User: The target is the PemK-like protein from Methanoregulaceae.

Target sequence: MKGKIVLLPFPFTDLTKAKLRPALIIFESTKDVIVSFISSKIPDTLLDTEILLAVTNKDFQLSGLKVDSVFKLDKIATILKELIIGEIGEVGSDLKKEINIKLNKIIQF

Starting minibinder: SNYLKVFDEREMAKKVKTVEDLARQLLKMAKEFGLWEDDGDPNGYEMSPEEFRRELKRMHKIILRFLAEEAQ

Predicted starting complex, target first:
């Protein structure tokens, strides 16, 4: 599952409504995955922990995303695999290289 | 370096007794990661209230099974 982009439910403040949103699987164990979150809110300045995947990028179509999107590699959650609702795509080889660079900076001693 | 935010399902599960508790914990996670607003994000899919309730019940059963297995 590592490198897959999946859908997870996120409720709105009224708790009766929710939206499925994309997340990247960065680690898989027996019962869990670790995900990092993806947003379509493009900041004026990207953080060192963020990657913009533009619609013009050659890896964009493989991702299953619909618009320019930001991978937020500092926003991480451990999720039970069974809570994942579906897969929409995956990251390509060039994007994987960039993700690895950013993740290494986050966790390196 | 940037500030890392981490959500831990095991700590969340301990706080969940009811389906409503689960919904509140999911909202807490959404707020921490900026995913709580109806922002019109084309990458997302809106769930009807009925779909969301069904999914919450499914997720609640999974969490309760997980907690029972961890207690062994």
């Amino acid at each position: 599952m590592k490198g897959k982009i999946v859908l997870l439910p996120f409720p709105f403040t009224d708790l009766t409504k929710a939206k499925l949103r994309p997340a990247l699987i960065i680690f898989e164990s027996t019962k869990d995955v670790i995900v990092s979150f993806i947003s379509s809110k493009i900041p004026d300045t990207l953080l060192d922990t963020e990657i913009l995947l533009a619609v013009t990028n050659k890896d964009f179509q493989l991702s299953g995303l619909k618009v320019d999107s930001v991978f937020k590699l500092d926003k991480i959650a451990t999720i039970l695999k069974e809570l994942i609702i579906g897969e929409i795509g995956e990251v390509g080889s060039d994007l994987k290289k960039e993700i690895n660079i950013k993740l290494n900076k986050i966790i390196q001693f | 370096s940037n500030y890392l935010k981490v959500f831990d399902e095991r700590e969340m599960a301990k706080k969940v007794k009811t389906v409503e508790d689960l919904a509140r914990q999911l909202l807490k996670m959404a707020k921490e990661f900026g995913l709580w607003e109806d922002d019109g994000d084309p990458n997302g899919y809106e769930m009807s209230p009925e779909e969301f309730r069904r999914e919450l019940k499914r997720m609640h059963k999974i969490i309760l099974r997980f907690l029972a297995e961890e207690a062994q």

Model: All structures and binding outcomes here are computed predictions, not measurements.

User: How does the binder mutant D38F+D41Q+G44F fare?

Model: It is predicted to bind far more weakly than the start, our initial reference. Binder D41 had a salt bridge to target R21, which neutral glutamine cannot keep, and two bulky rings enter the same loop. Either could hurt, but the mutant has no reliable pose.

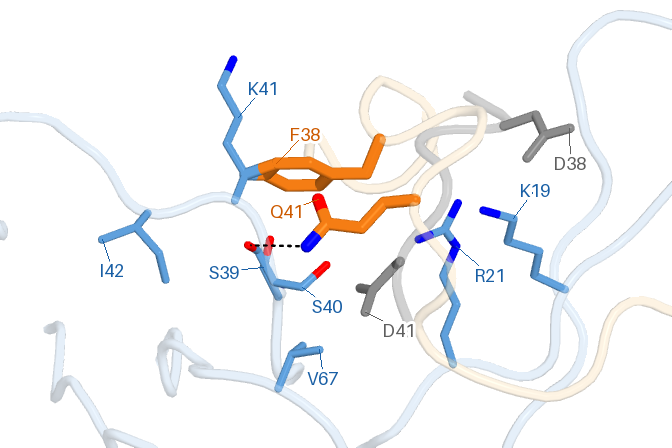
D41Q and D38F near target K19, R21 and S40, with old side chains gray, new ones orange and target residues blue. The close-ups each come from a single predicted structure, whose polar contacts are dashed; the text goes by what most predictions agree on, which may be fewer bonds.

User: What about L27M+N43Y?

Model: Weaker binding is predicted, with an uncertain pose. Binder L27 rested on target P11, T13 and L15, while loop residue N43 hydrogen-bonded to target K66 and S69. Tyrosine may be too large to reproduce those bonds.

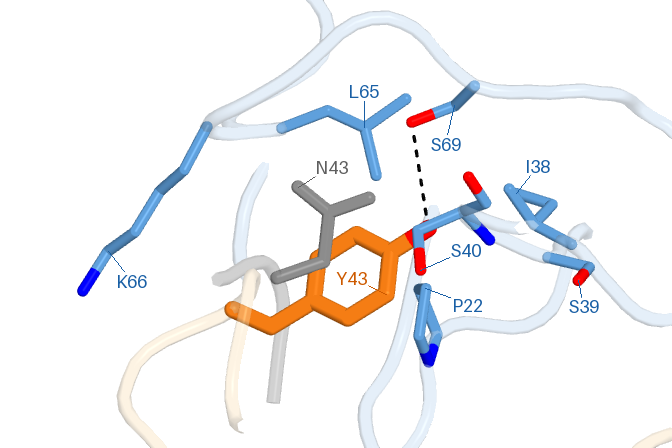
N43Y beside target P22, K66 and S69.

User: And N2D+L35A+R58E?

Model: This is predicted to be very damaging. The binder's loop set L35 against target F10, R21 and F37, a patch alanine probably cannot fill. Without a dependable structure, the other changes remain suspects too.

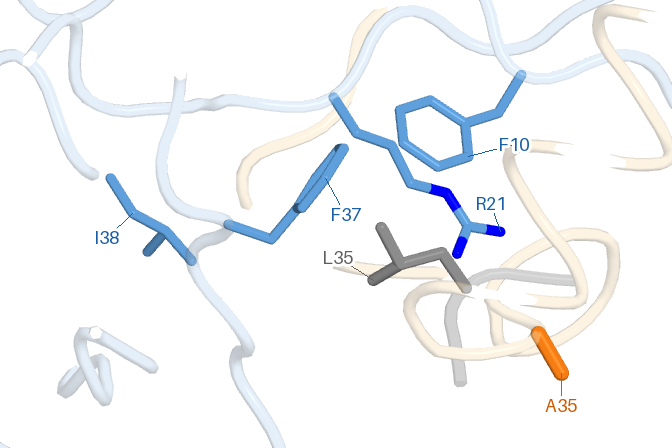
L35A with target F10, R21 and F37.

User: What does R10K+L27I+L35V do?

Model: It is expected to bind much more weakly, and cannot be placed reliably. Binder R10 paired with target D32, and both leucines packed against the target. Charge and hydrophobic character are preserved, which suggests that shape matters.

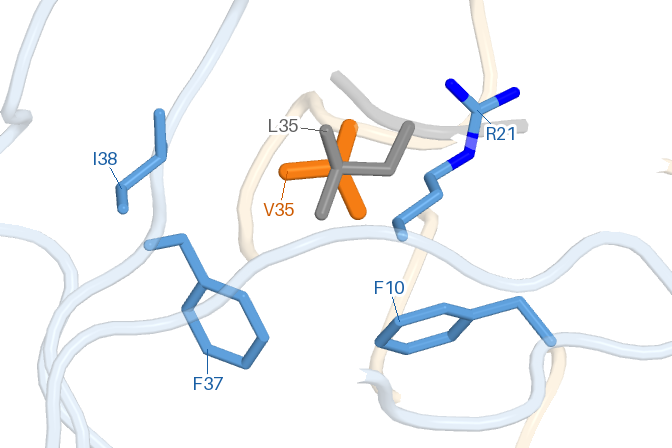
L35V near target F10, R21 and F37.

User: How about F7A+A23S+E55K?

Model: A large loss is predicted, with no trustworthy pose. Binder F7 lay along the target strand at A77, and E55, in the third helix, touched target I85. Removing the ring or reversing the charge could be responsible.

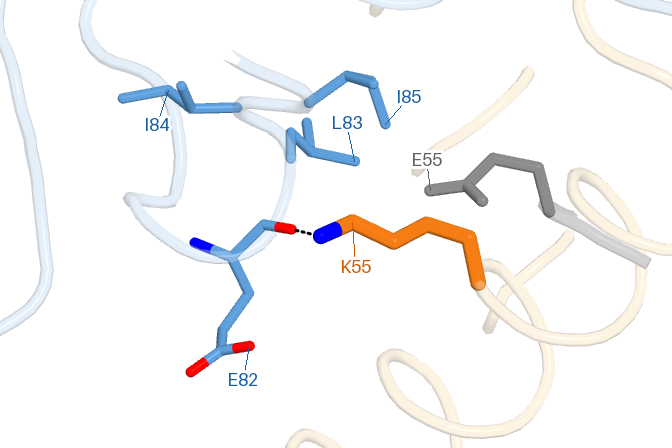
E55K beside target E82 and I85.

User: What happens with A30Y+E32A+L35M+E37D?

Model: It is predicted to be damaging. Binder Y30 adds contact with target P9 and F37, and D37 pairs with target K41, but M35 gives up leucine's hold on target F10 and R21. The larger residue at 30 may displace its neighbours.

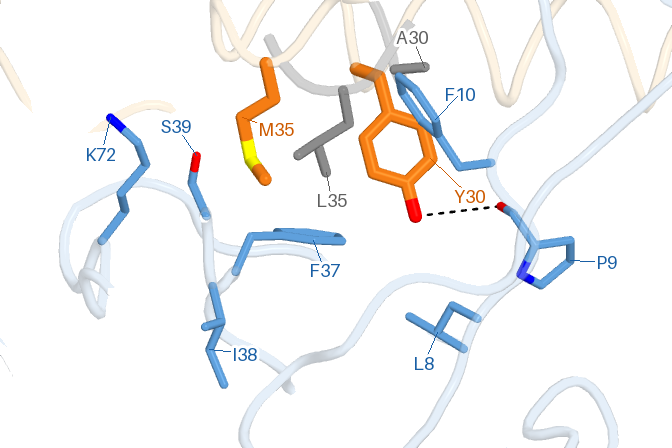
L35M and A30Y among target P9, F10, F37 and K72.

User: And L26M+P42Y+M47I+M59I?

Model: Predicted binding falls sharply. The binder's M47 lay against target A18 and L20, and its M59 against target P9 and L83. Branched isoleucine may fit less well than flexible methionine, though the pose is too uncertain to tell.

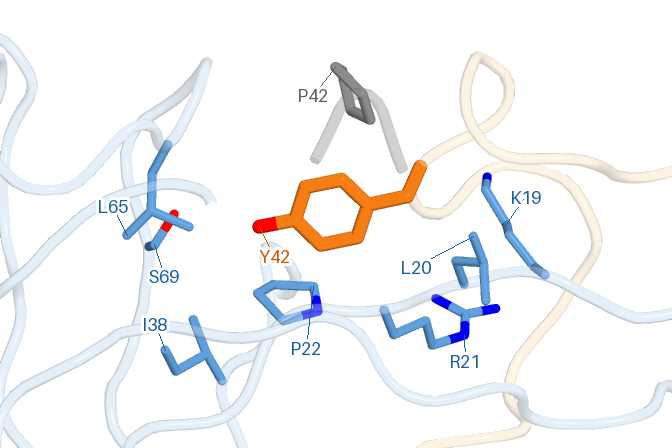
P42Y, overlaid on the reference pose, near target L20, R21 and P22.

User: What of N2H+F7L+P42Y?

Model: This mutant is predicted to bind more weakly, again without a settled pose. It removes the binder's ring beside target A77 and its proline against target V67. That proline may help shape the loop.

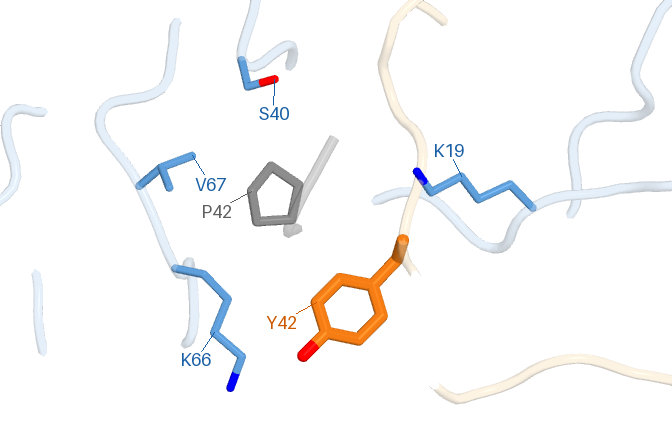
P42Y, overlaid on the reference pose, beside target K66 and V67.

User: How does E9F+W36Y+G44Q+I62H compare?

Model: It is predicted to be advantageous and becomes the reference. Binder E9 held a negative charge near target D32. F9 removes that likely repulsion, packs against target I79, L80 and L83, and bonds through its backbone to target T78. Binder Y36 and Q44 hydrogen-bond to target R21, while H62 keeps target E82 but loses L83. Phenylalanine plausibly suits its hydrophobic surroundings, but no change is isolated.

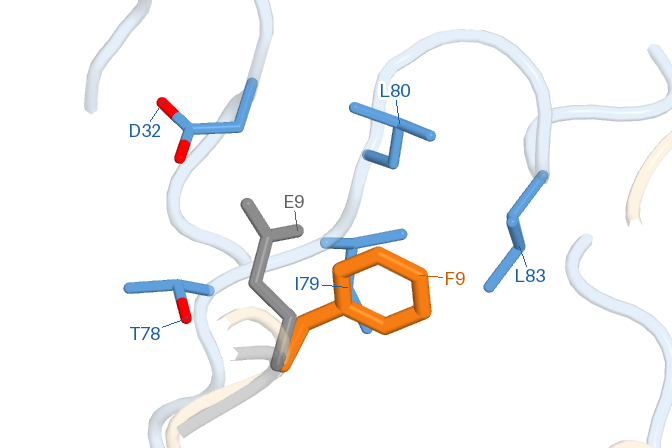
E9F with target D32, T78, I79, L80 and L83.

User: What about F7S+D8S+R24L+L35D?

Model: Much weaker binding is predicted. The binder's first strand loses its bonds from positions 7 and 8 to target I76 and T78. Binder D35 keeps a backbone bond to target R21 but no longer covers F10 and F37, whose rings probably suit a charge poorly.

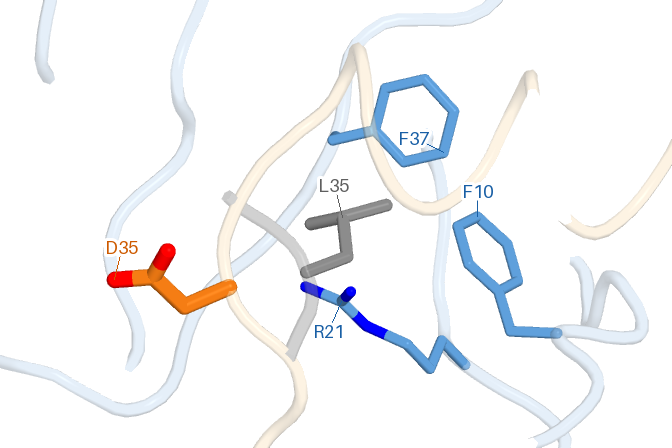
L35D near target F10, R21 and F37.

User: And Y3R+E37I?

Model: The pair is predicted to be tolerated, binding about equally, so the reference stays. Binder position 3 still only grazes target D74. Binder I37 packs against target F10, F12 and K19, but the loop loses hydrogen bonds to target T13 and R21, perhaps an even trade.

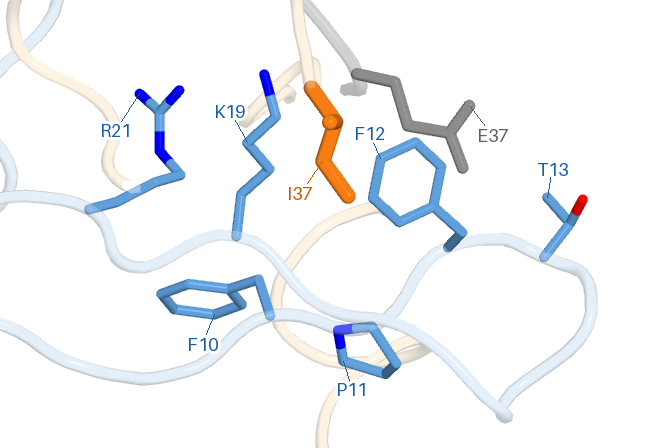
E37I beside target F10, F12 and K19.

User: What does K5Y+L26F+R58P+E69D do?

Model: It is predicted to be highly damaging. Binder position 26 shifts from target P11 to F10 and L83. P58 loses the bond to target E82 and may distort the binder's third helix, while the shorter D69 loses the salt bridge to target K31.

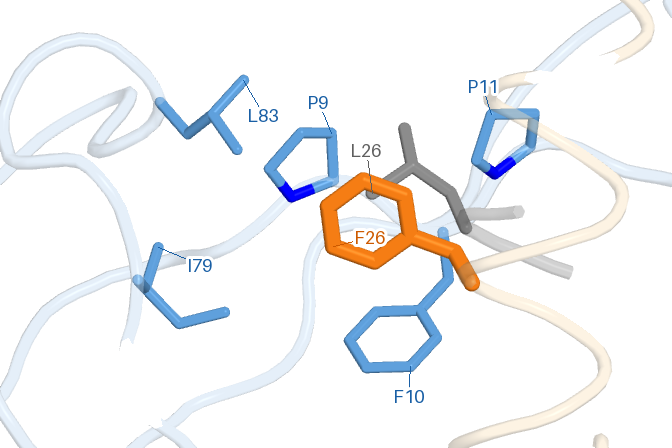
L26F among target F10, P11 and L83.

User: How about K5R+Q44G?

Model: This is predicted to bind more tightly, and both changes enter the reference. Binder R5 keeps the backbone pairing with target D74 and I76 and adds packing on K75. Restoring G44 gives up a bond to target R21, but binder Y36, E37 and D38 pick up target T13, R21 and F12, respectively. Glycine may let the loop settle, though either change could explain the gain.

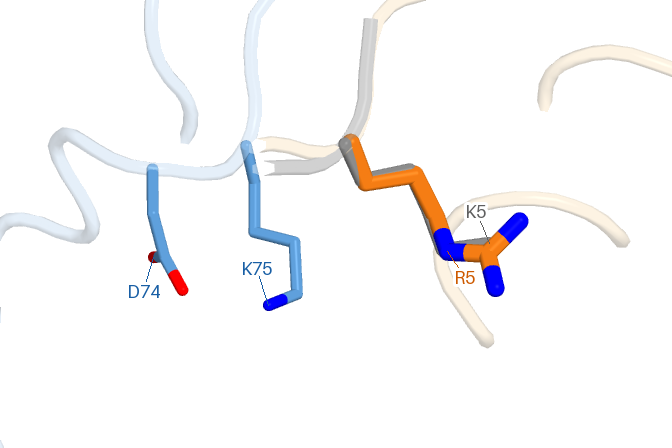
K5R with target D74 and K75.

User: And E37V+F52L?

Model: A steep drop in binding is predicted. Binder V37 loses the backbone bond to target R21. Binder L52, L26 and L27 all leave target P11, suggesting that the F52 ring helps organize this hydrophobic cluster.

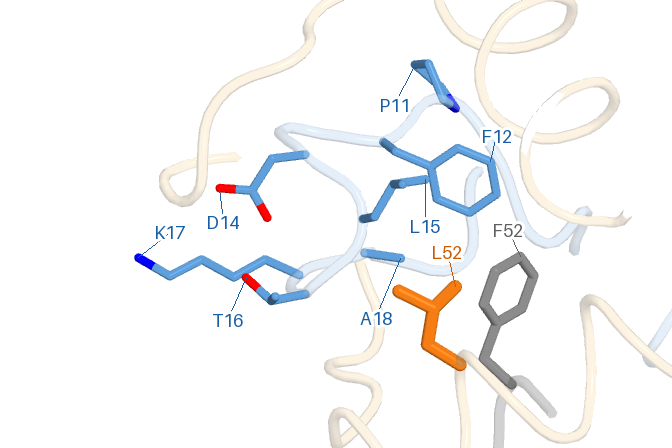
F52L near target P11, F12, T16 and A18.

User: What happens with F7Y+E46D+F66Y?

Model: Tighter binding is predicted, making this the reference. Binder E46 scarcely reached the target, whereas D46 forms a salt bridge from the second strand to target K19, although binder D41 loses its backbone bond there. Both tyrosines keep the phenylalanines' contacts. The new bridge is a plausible but untested cause.

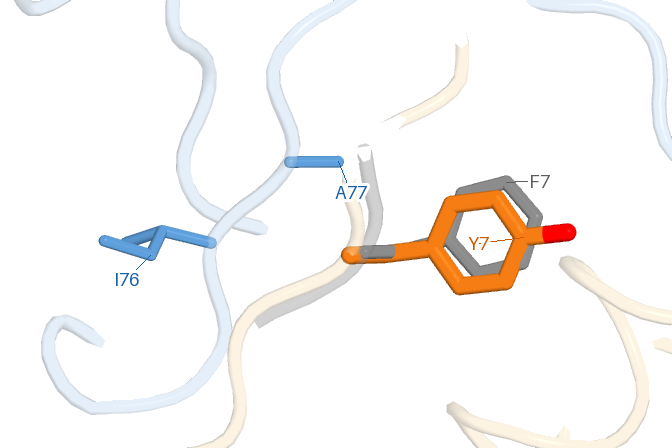
F7Y beside target I76 and A77.

User: What of F9Y+L27N+D39Q?

Model: It is predicted to bind far more weakly. Binder Y9 gains a hydrogen bond to target D32 but leaves L83. Polar N27 loses target P11 and T13, and neutral Q39 loses the salt bridge to target R21. These losses seem to outweigh the gains.

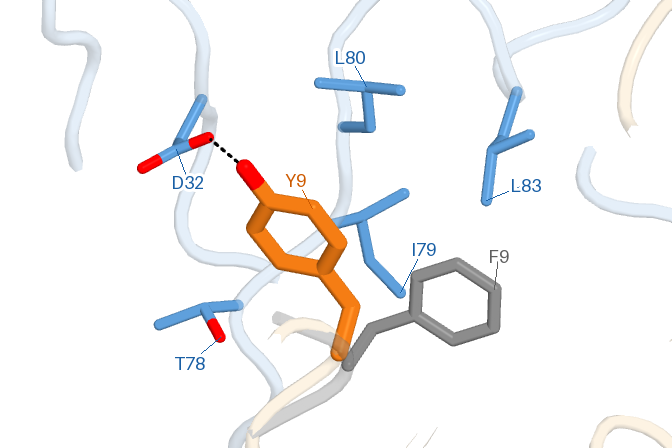
F9Y with target D32, I79 and L83.

User: How does A30F+K31Y+P42Y+N43V fare?

Model: The set is predicted to be severely damaging. Binder F30 and Y42 touch more of the target, but V43 loses the hydrogen bonds to target K66 and S69, and binder M29 and L35 leave target F10. Added bulk apparently fails to replace the original fit.

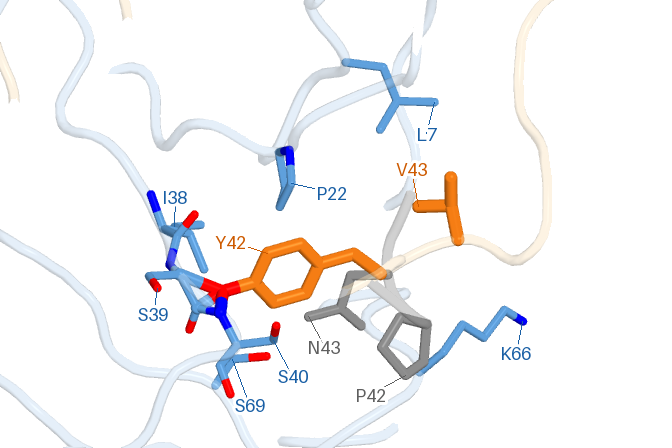
P42Y and N43V near target L7, P22, K66 and S69.

User: And L4K+L26I?

Model: Much weaker binding is expected. Binder L4 nestled against target D74, I76 and I106, while K4 makes no lasting contact. Binder I26 still meets target P11, so the lost hydrophobic packing at position 4 seems the likelier cause.

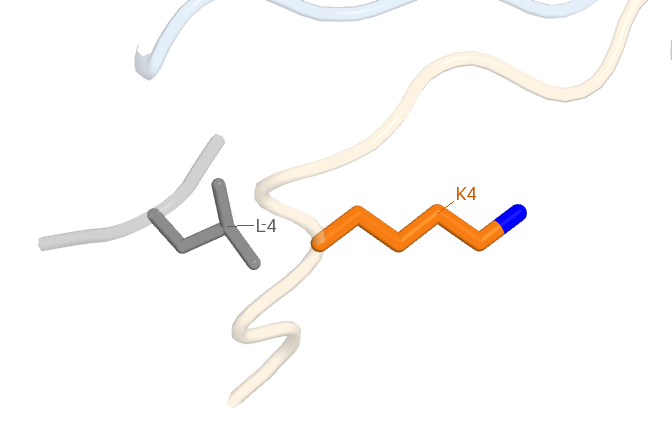
L4K, with the reference binder overlaid on the mutant's pose.

User: Which design is best overall?

Model: The one carrying K5R+F7Y+E9F+W36Y+E46D+I62H+F66Y. It is predicted to bind far more tightly than the start, with a confidently modelled interface.

Its sequence: SNYLRVYDFREMAKKVKTVEDLARQLLKMAKEFGLYEDDGDPNGYDMSPEEFRRELKRMHKHILRYLAEEAQ

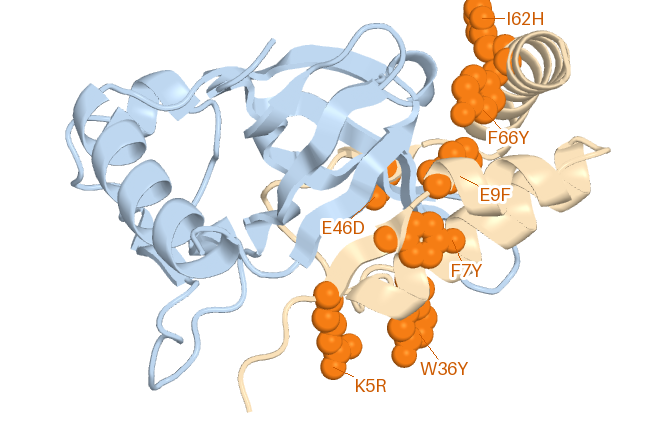
The whole complex, with the target pale blue, the binder pale orange and side chains that differ from the start as orange spheres.

User: What does this target want from a binder?

Model: The predictions favor backbone pairing at two sites: binder R5 and Y7 along target D74 to T78, and binder Y45 and M47 along target A18 to L20. They also favor well-fitted hydrophobic side chains: L4 at target I76 and I106, an aromatic residue at 7, F9 at target I79 and L83, L35 at target F10 and F37, and L26, L27 and F52 around target P11.

The favored polar contacts put binder acids at 39, 41, 46 and 69 opposite target R21, K19 and K31, binder R10 opposite target D32, and binder N43 beside target K66 and S69.

Because changes came in groups, each preference is an inference. The predictions argue against an acid at binder position 9, charge at 4 or 35, shorter side chains at 35, bulky rings at 30, 42 or 43, and proline at 58 within the third helix.